Replacements in an antibody Fv against a bacterial ThiamineS protein

The surface that this antibody Fv covers on its target, a bacterial ThiamineS protein, runs from a short helical stretch across several strands and their adjoining loops to the C-terminal tail. It offers nonpolar side chains, exposed backbone groups and an arginine.

Target sequence: MDVLIPTPLHSYTGSPRVQAHGETLSGLLDDLDRQFPGIRFRIVDEQNRMRPNMRCFVNNAAVFDLGLPLKESDEVVIVQALSGG

Starting design: VH: EVKLVESGGGLVQPGGSLKLSCATSGFTFSYFHMYWVRQNSEKRLEWVAFIDFMGVQKFYADIVKGRFTISRDNAKNTLYLQMSRLKSEDTAMYYCTRGRENKDPDIPLTLAFADWGQGTLVTVSA VL: DIQMTQTTSSLSASLGDRVTISCRASQDIDYNLNWYQQKPDGTVKLLIFYNDQLNSGVPSRFSGSGSGTDYSLTISNLEQEDIATYFCQQDFQLSLTFGGGTKLEIL

This is the structural model for those sequences.
């Protein structure tokens, strides 16, 4: 599925848009980290909570639950604010 | 003091083009997401476009996709909206808005319009 | 897209009154609701973000509440400067949308 990567994380991916796979959002983030080591911890904390400066949208709707089921037809958008602490 | 000053509005014929500018001061421009929001003659507010603080990630309302381009020049502290193939329904007051500074780790990232300019009027009429 | 509905388009109240302005979303928006004030001269300010968080510099007589699809802005001890139109806006969906506004007039 298409994943739109926030600009500060392009240092990991080299691209604003990447392909990744997962049955859940957590699994998708694991696949992203396998491809781009270290990127998962930029998006979620050690307790698997979305970092406060991050917003994730699946098919344009906000998602806070990493257990959300995903389909290969889904589009994932990640937005990052600078001052998330 | 945060200041947002829009310019470049005017009267334009359908199918025409116009470029809006928003000069900013009183804050570190490169730290903030920026938006364009418009208000029509019926006083309805519509979000138009988003640009991230680095000027790369961009999102548009469906009604303007393919016709409008948001951009920014962080060295000049200026936000832009390039409008093309203008229609009568694009007639509105266009506001430059700044995203909210997210200082509280217990509050989720919000996509709120924290600071607004006074707007610039775009009239699309034959 | 999420439709935001402010059923009351115009509201009249007296100085010192407590008024409540309602906003309904077409689906659950999980507290992702912001409130704005537009003065008669056209100036717009963010009042409340994330349902109930007061923006810096906004008087404490403004408060937000709600959950799910139903949200409210409350103004206690109404003052002359509160003559304005009030808009809700959701940021649950990336296609950000506003309510139609509620115009507040002082009798």

The structures here are computed, not measured, so read every effect on binding as a prediction drawn from them. Antibody residues are marked heavy or light, and numbering is sequential along each chain.

1. What does heavy Gln57Ala, in CDR-H2, do to the starting design? Predicted binding is far weaker. The glutamine hydrogen-bonds to the backbone of target Ile78, in a strand, and an alanine side chain cannot do this. Losing that bond is a plausible cause, but the mutant cannot be placed reliably on the target, so its contacts are unknown. The starting design remains the working design.

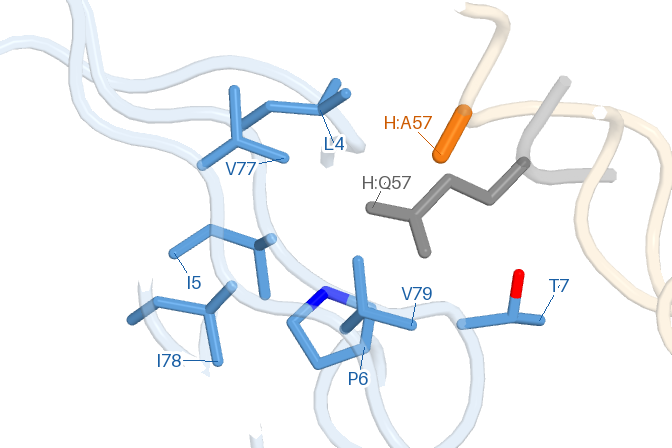
Heavy Gln57Ala is shown with the old side chain in gray, the new one in orange, and target residues including Thr7 and Ile78 in blue. These views use one predicted model apiece and draw its polar contacts as dashes; the discussion ignores those that don't recur across predictions.

2. How does heavy Asp52Tyr + Phe53Leu fare in the same loop? It scores far below the working design and is dropped. Heavy Asp52 hydrogen-bonds to target Thr7, while heavy Phe53 lies against target Pro8, Ala81 and Leu82. A bulky tyrosine might crowd the first site and a leucine might underfill the second. With no dependable model of the complex, this pair alone cannot show which replacement matters.

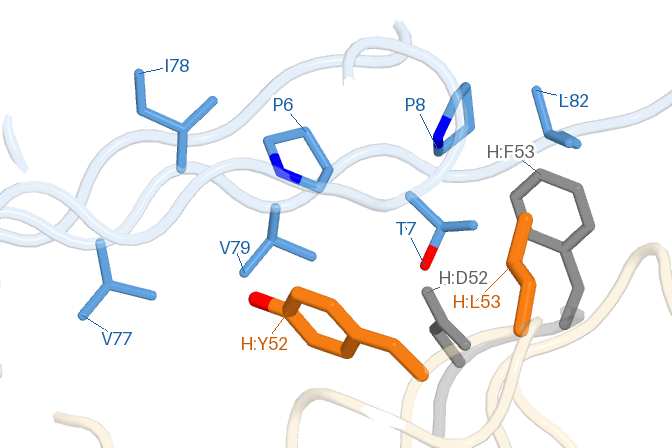
Heavy Asp52Tyr + Phe53Leu is shown near target Thr7, Pro8 and Leu82.

3. What follows from heavy His33Asn, in CDR-H1? The modelled interaction gets stronger. Asparagine keeps the histidine's hydrogen bond to the backbone of target Gln80 but gives up its contact with target Ala81. Elsewhere, heavy Phe50 now meets target Val79, and heavy Asn102 settles against target Pro52. The smaller polar side chain may let neighboring residues fit more closely. Heavy Asn33 joins the working design.

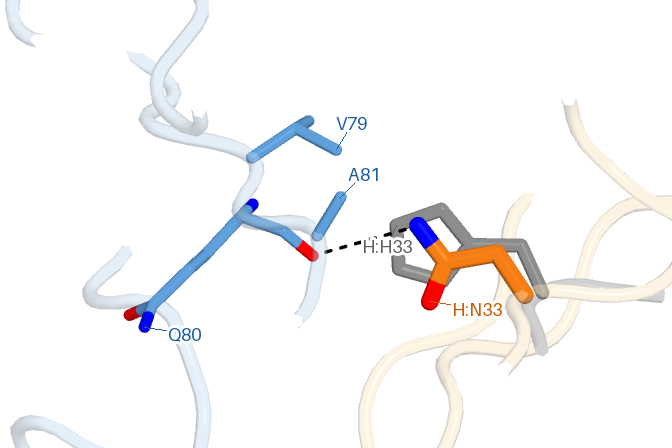
Heavy His33Asn is shown beside target Val79, Gln80 and Ala81.

4. What happens with heavy Phe53Leu on its own? It is computed to be highly unfavorable and is not kept. Where the ring spans target Pro8, Ala81 and Leu82, leucine reaches only the proline, and heavy Met54 loses its own contact with that residue. New contacts, such as heavy Val56 with target Pro16, do not compensate. The broad ring appears to bridge the helix and the tail, and its loss could also account for the earlier paired result.

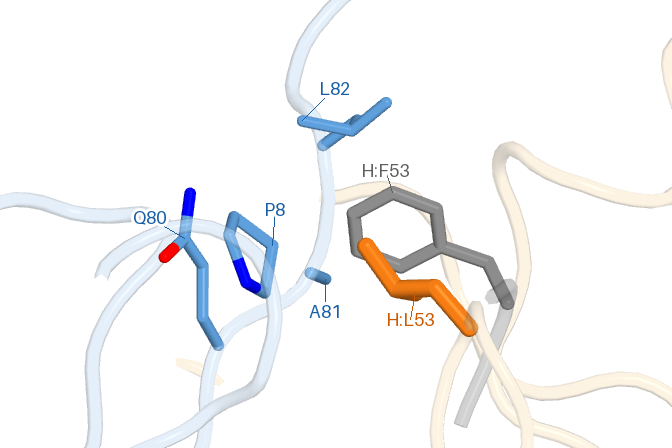
Heavy Phe53Leu is shown with target Pro8, Gln80, Ala81 and Leu82.

5. Where does heavy Pro108Ile, in CDR-H3, stand against the working design? It scores below it, so proline stays. Both side chains rest on target Phe64, and the mutant even adds a salt bridge from light Asp91 to target Arg55 and a contact between heavy Leu109 and target Gln80. The contacts do not explain the decline. One possibility is that proline's rigid ring helps hold the loop in shape.

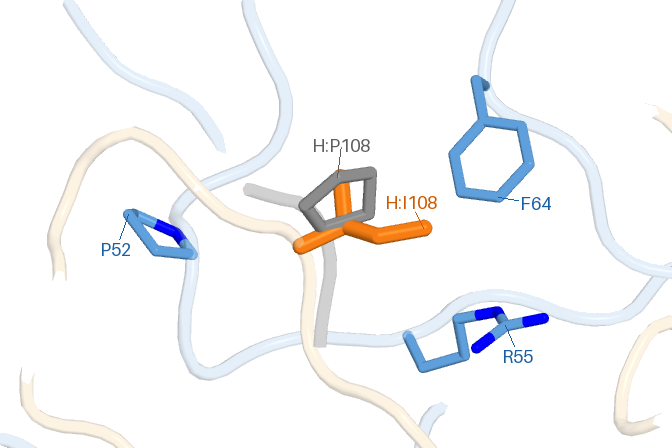
Heavy Pro108Ile is shown near target Pro52, Arg55 and Phe64.

6. How does the interface respond to heavy Tyr31Arg, in CDR-H1? Predicted binding is about the same. Tyrosine touches target Leu82 and Gly85 in the tail, whereas arginine keeps only the leucine contact. The salt bridge between light Asp91 and target Arg55 appears again, without a net benefit. An aromatic ring seems dispensable here, though the working design retains its tyrosine.

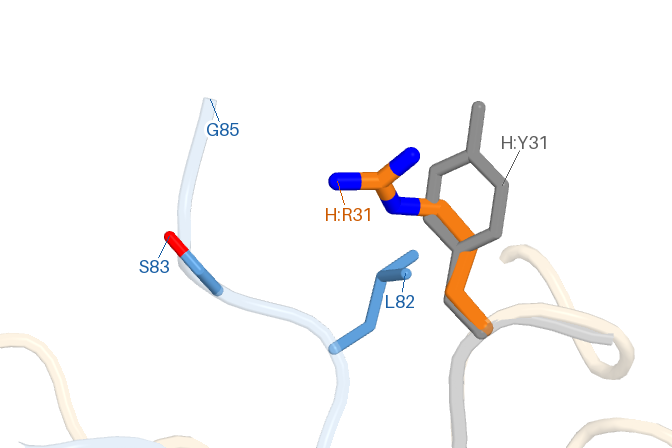
Heavy Tyr31Arg is shown beside target Leu82, Ser83 and Gly85.

7. What is the effect of heavy Phe59Asp + Glu101Tyr? The modelled interaction gets much weaker, and the pair is discarded. Heavy Phe59, in CDR-H2, covers the strand residues Val77 and Val79 of the target, while heavy Glu101, in CDR-H3, only grazes target Gly84. The mutant has no trustworthy bound arrangement. Putting a carboxylate against nonpolar valines is the likelier problem, but neither replacement is tested alone.

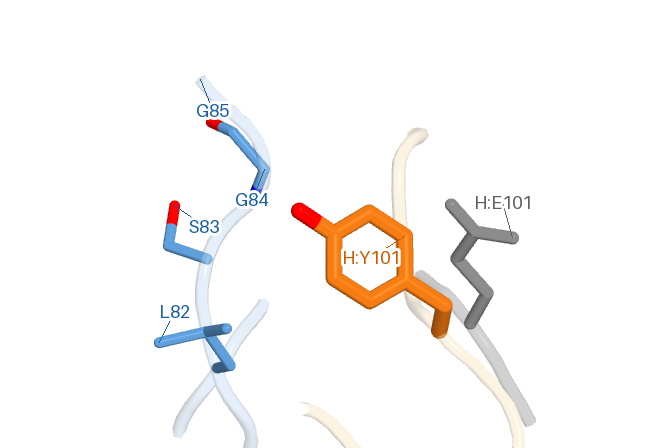
Heavy Glu101Tyr is shown with target Leu82, Ser83, Gly84 and Gly85.

8. What comes of light Phe92Asn, in CDR-L3? The mutant scores about level with the working design and is not adopted. The ring's packing against target Ala61 and Ala62 disappears, but the hydrogen bond between the main chains at target Ala62 survives. Heavy Lys103 and Pro105 gain contacts with target Gly84 and Pro52, respectively, and light Asp91 forms its salt bridge. These gains may offset the missing ring, or the backbone bond may be what counts here.

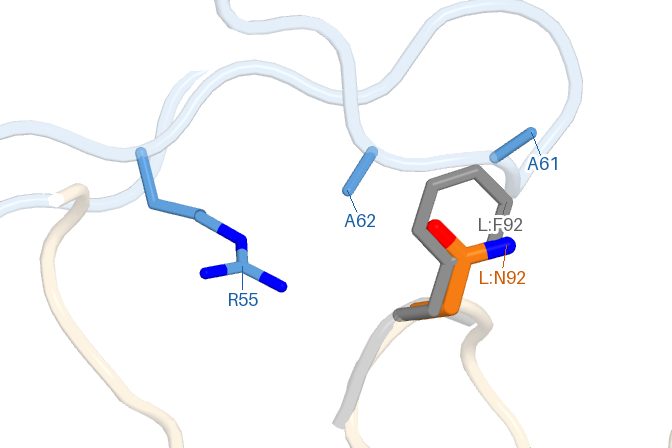
Light Phe92Asn is shown near target Arg55, Ala61 and Ala62.

9. How does heavy Tyr31His + light Gln93Arg compare? It scores above the working design, and both replacements are carried forward. Histidine keeps the contact with target Leu82 and loses the one with target Gly85. In CDR-L3, glutamine only brushes the target, whereas arginine hydrogen-bonds to the backbone of target Asn59 and lies against target Asn60. The longer reach of this hydrogen-bond donor could explain the gain, but the credit belongs to the pair.

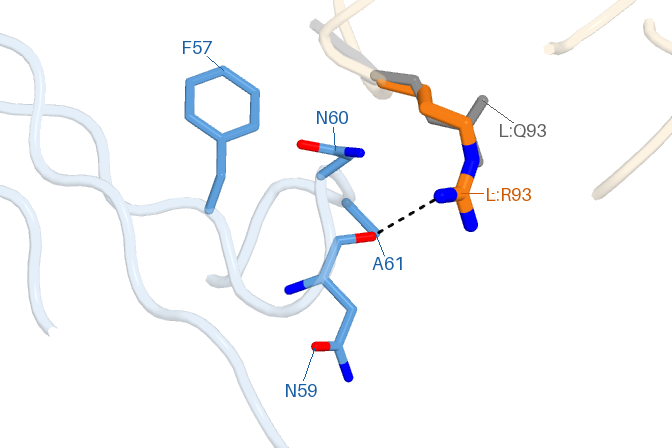
Light Gln93Arg is shown with target Phe57, Asn59, Asn60 and Ala61.

10. What does light Asn32Leu do in CDR-L1? Predicted binding is stronger. Asparagine hydrogen-bonds to target Arg55 and touches target Phe64, while leucine gives up the bond and packs against both residues. Arginine has a hydrocarbon stem as well as a charged tip, so together with the phenylalanine it probably offers a patch suited to a nonpolar partner. The working design takes on light Leu32.

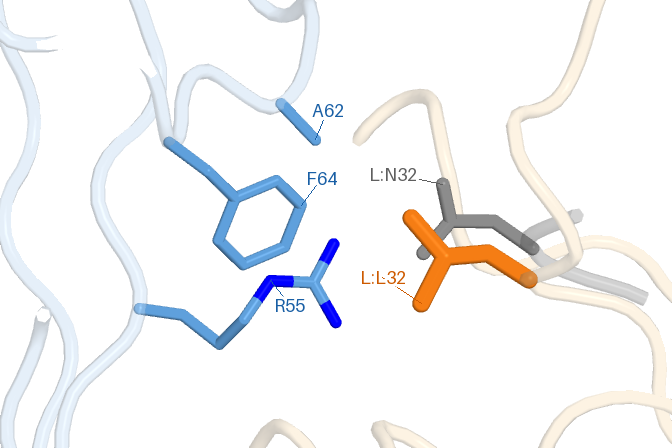
Light Asn32Leu is shown beside target Arg55, Ala62 and Phe64.

11. What results from heavy Asp52Asn + Glu101Met? The pair is computed to be strongly unfavorable and is set aside. Asparagine still hydrogen-bonds to target Thr7, methionine reaches target Leu82 where glutamate has no lasting contact, and heavy Gln57 gains target Pro6. Nothing in these contacts accounts for so large a loss. Each replacement removes a negative charge, which might affect electrostatics or loop conformation.

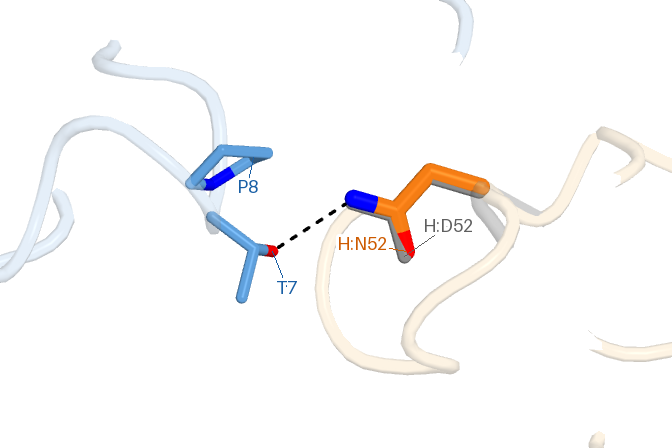
Heavy Asp52Asn is shown next to target Thr7 and Pro8.

12. How does heavy Leu109Val, in CDR-H3, turn out? The modelled interaction gets weaker, and leucine is retained. Either residue sits among target Asn53, Met54, Arg55 and Ala81, with its backbone hydrogen-bonded to the arginine. With valine, however, heavy Phe53 loses target Ala81, and heavy Asn102 no longer packs against target Pro52, although heavy Pro105 now does. The shorter, beta-branched side chain may fill the site less well and shift its neighbors.

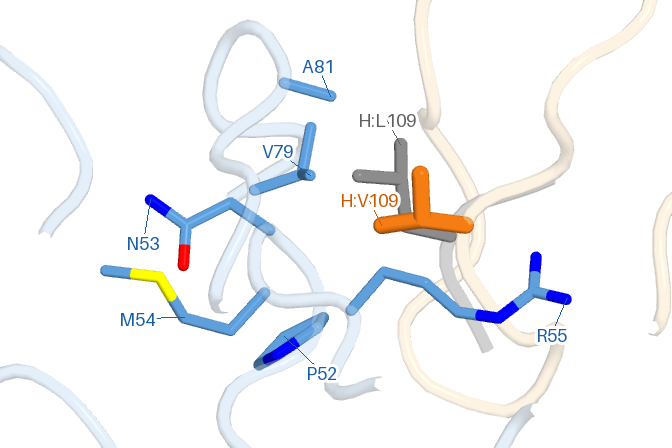
Heavy Leu109Val is shown among target Asn53, Met54, Arg55 and Ala81.

13. What happens with light Asp30Val, in CDR-L1? It is computed to be roughly neutral. Aspartate only skims target Phe64, and valine makes no persistent contact. The position seems too peripheral for this loss of charge to matter, and the working design is unchanged.

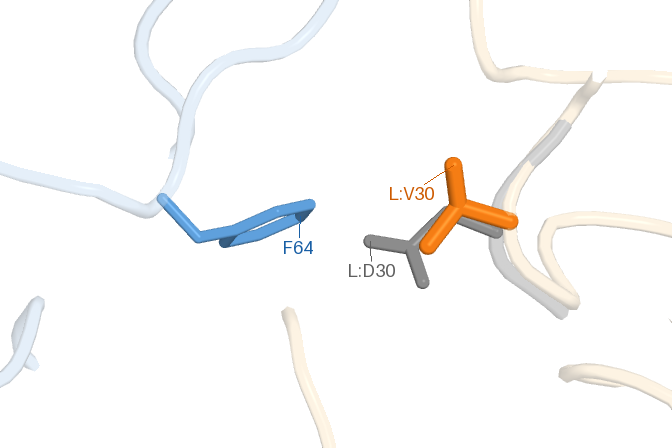
Light Asp30Val is shown near target Phe64.

14. What does heavy Asp52Met + light Phe92Tyr bring? Predicted binding is weaker, so neither is kept. Tyrosine reproduces the phenylalanine's contacts with target Ala61 and Ala62. Methionine trades the hydrogen bond to target Thr7 for packing against target Pro6, Val79 and Gln80. Nearby, heavy Gln57 loses its bonds to target Thr7 and Ile78 and bonds to the backbone of target Ile5 instead. This rearranged polar network is the more likely cause, although the replacements are not separated.

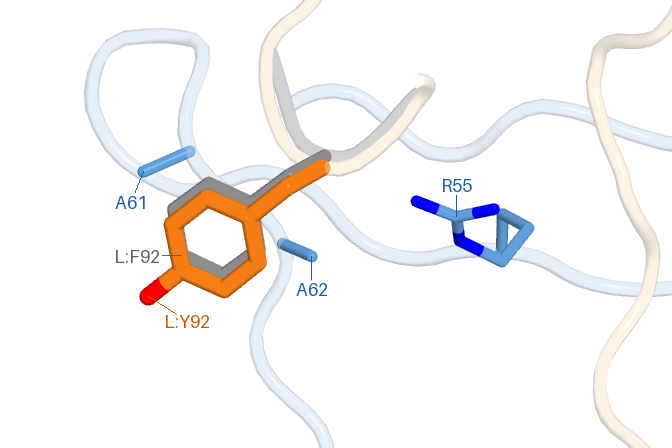
Light Phe92Tyr is shown with target Arg55, Ala61 and Ala62.

15. Where does heavy His31Val + light Arg93Leu land? It scores below the working design and is not taken up. Valine preserves the contact with target Leu82, and leucine preserves the one that arginine now makes with target Ala61. Leucine cannot, however, supply the hydrogen bond to the backbone of target Asn59. That fits a useful role for the arginine, but heavy position 31 again changes alongside it.

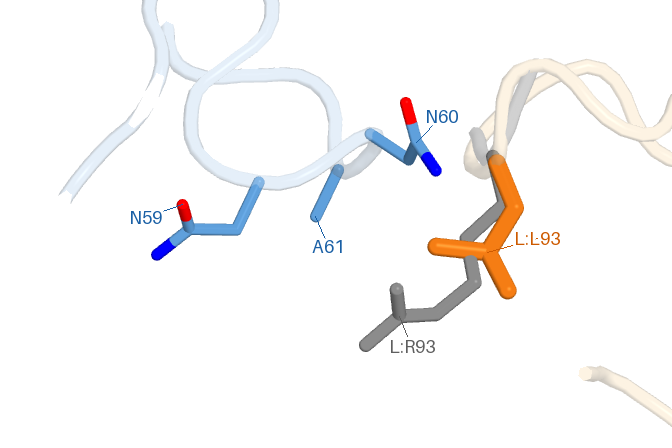
Light Arg93Leu is shown beside target Asn59, Asn60 and Ala61.

The best design overall carries heavy Tyr31His + His33Asn and light Asn32Leu + Gln93Arg. Its predicted binding is far stronger than that of the starting design, and its interface is modelled with confidence.

Final design: VH: EVKLVESGGGLVQPGGSLKLSCATSGFTFSHFNMYWVRQNSEKRLEWVAFIDFMGVQKFYADIVKGRFTISRDNAKNTLYLQMSRLKSEDTAMYYCTRGRENKDPDIPLTLAFADWGQGTLVTVSA VL: DIQMTQTTSSLSASLGDRVTISCRASQDIDYLLNWYQQKPDGTVKLLIFYNDQLNSGVPSRFSGSGSGTDYSLTISNLEQEDIATYFCQQDFRLSLTFGGGTKLEIL

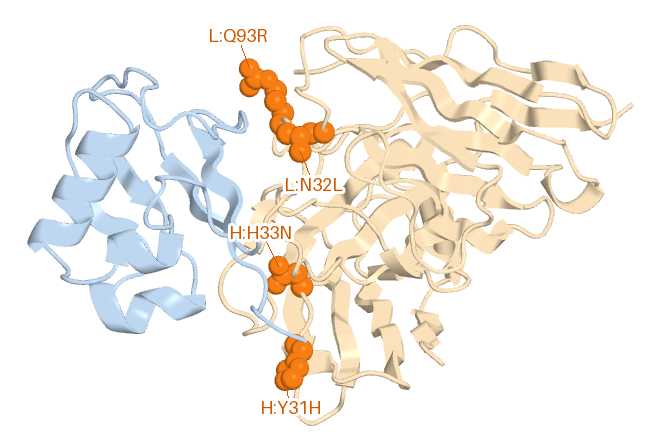
The whole final complex is shown with the target in pale blue, the binder in pale orange, and the side chains that differ from the start as orange spheres.

Against this target, the predictions favor well-fitted nonpolar side chains combined with hydrogen bonds to exposed backbone. Single replacements support an aromatic ring at heavy 53 across target Pro8, Ala81 and Leu82, and, around target Arg55 and Phe64, proline at heavy 108 and leucines at heavy 109 and light 32. They also support asparagine at heavy 33 and glutamine at heavy 57, bonding to the backbone of target Gln80 and Ile78, respectively. Paired replacements suggest, less firmly, aspartate at heavy 52 beside target Thr7, phenylalanine at heavy 59 over target Val77 and Val79, and arginine at light 93 reaching target Asn59.

Heavy 31, light 30 and light 92 each tolerate the replacement tested there alone. The predictions argue against shrinking the side chains at heavy 53, 57 and 109 and, more tentatively, against placing a charge on the valine patch or replacing heavy Asp52. They also give no reason to pursue added contacts for their own sake, since several mutants gain some and still have weaker predicted binding.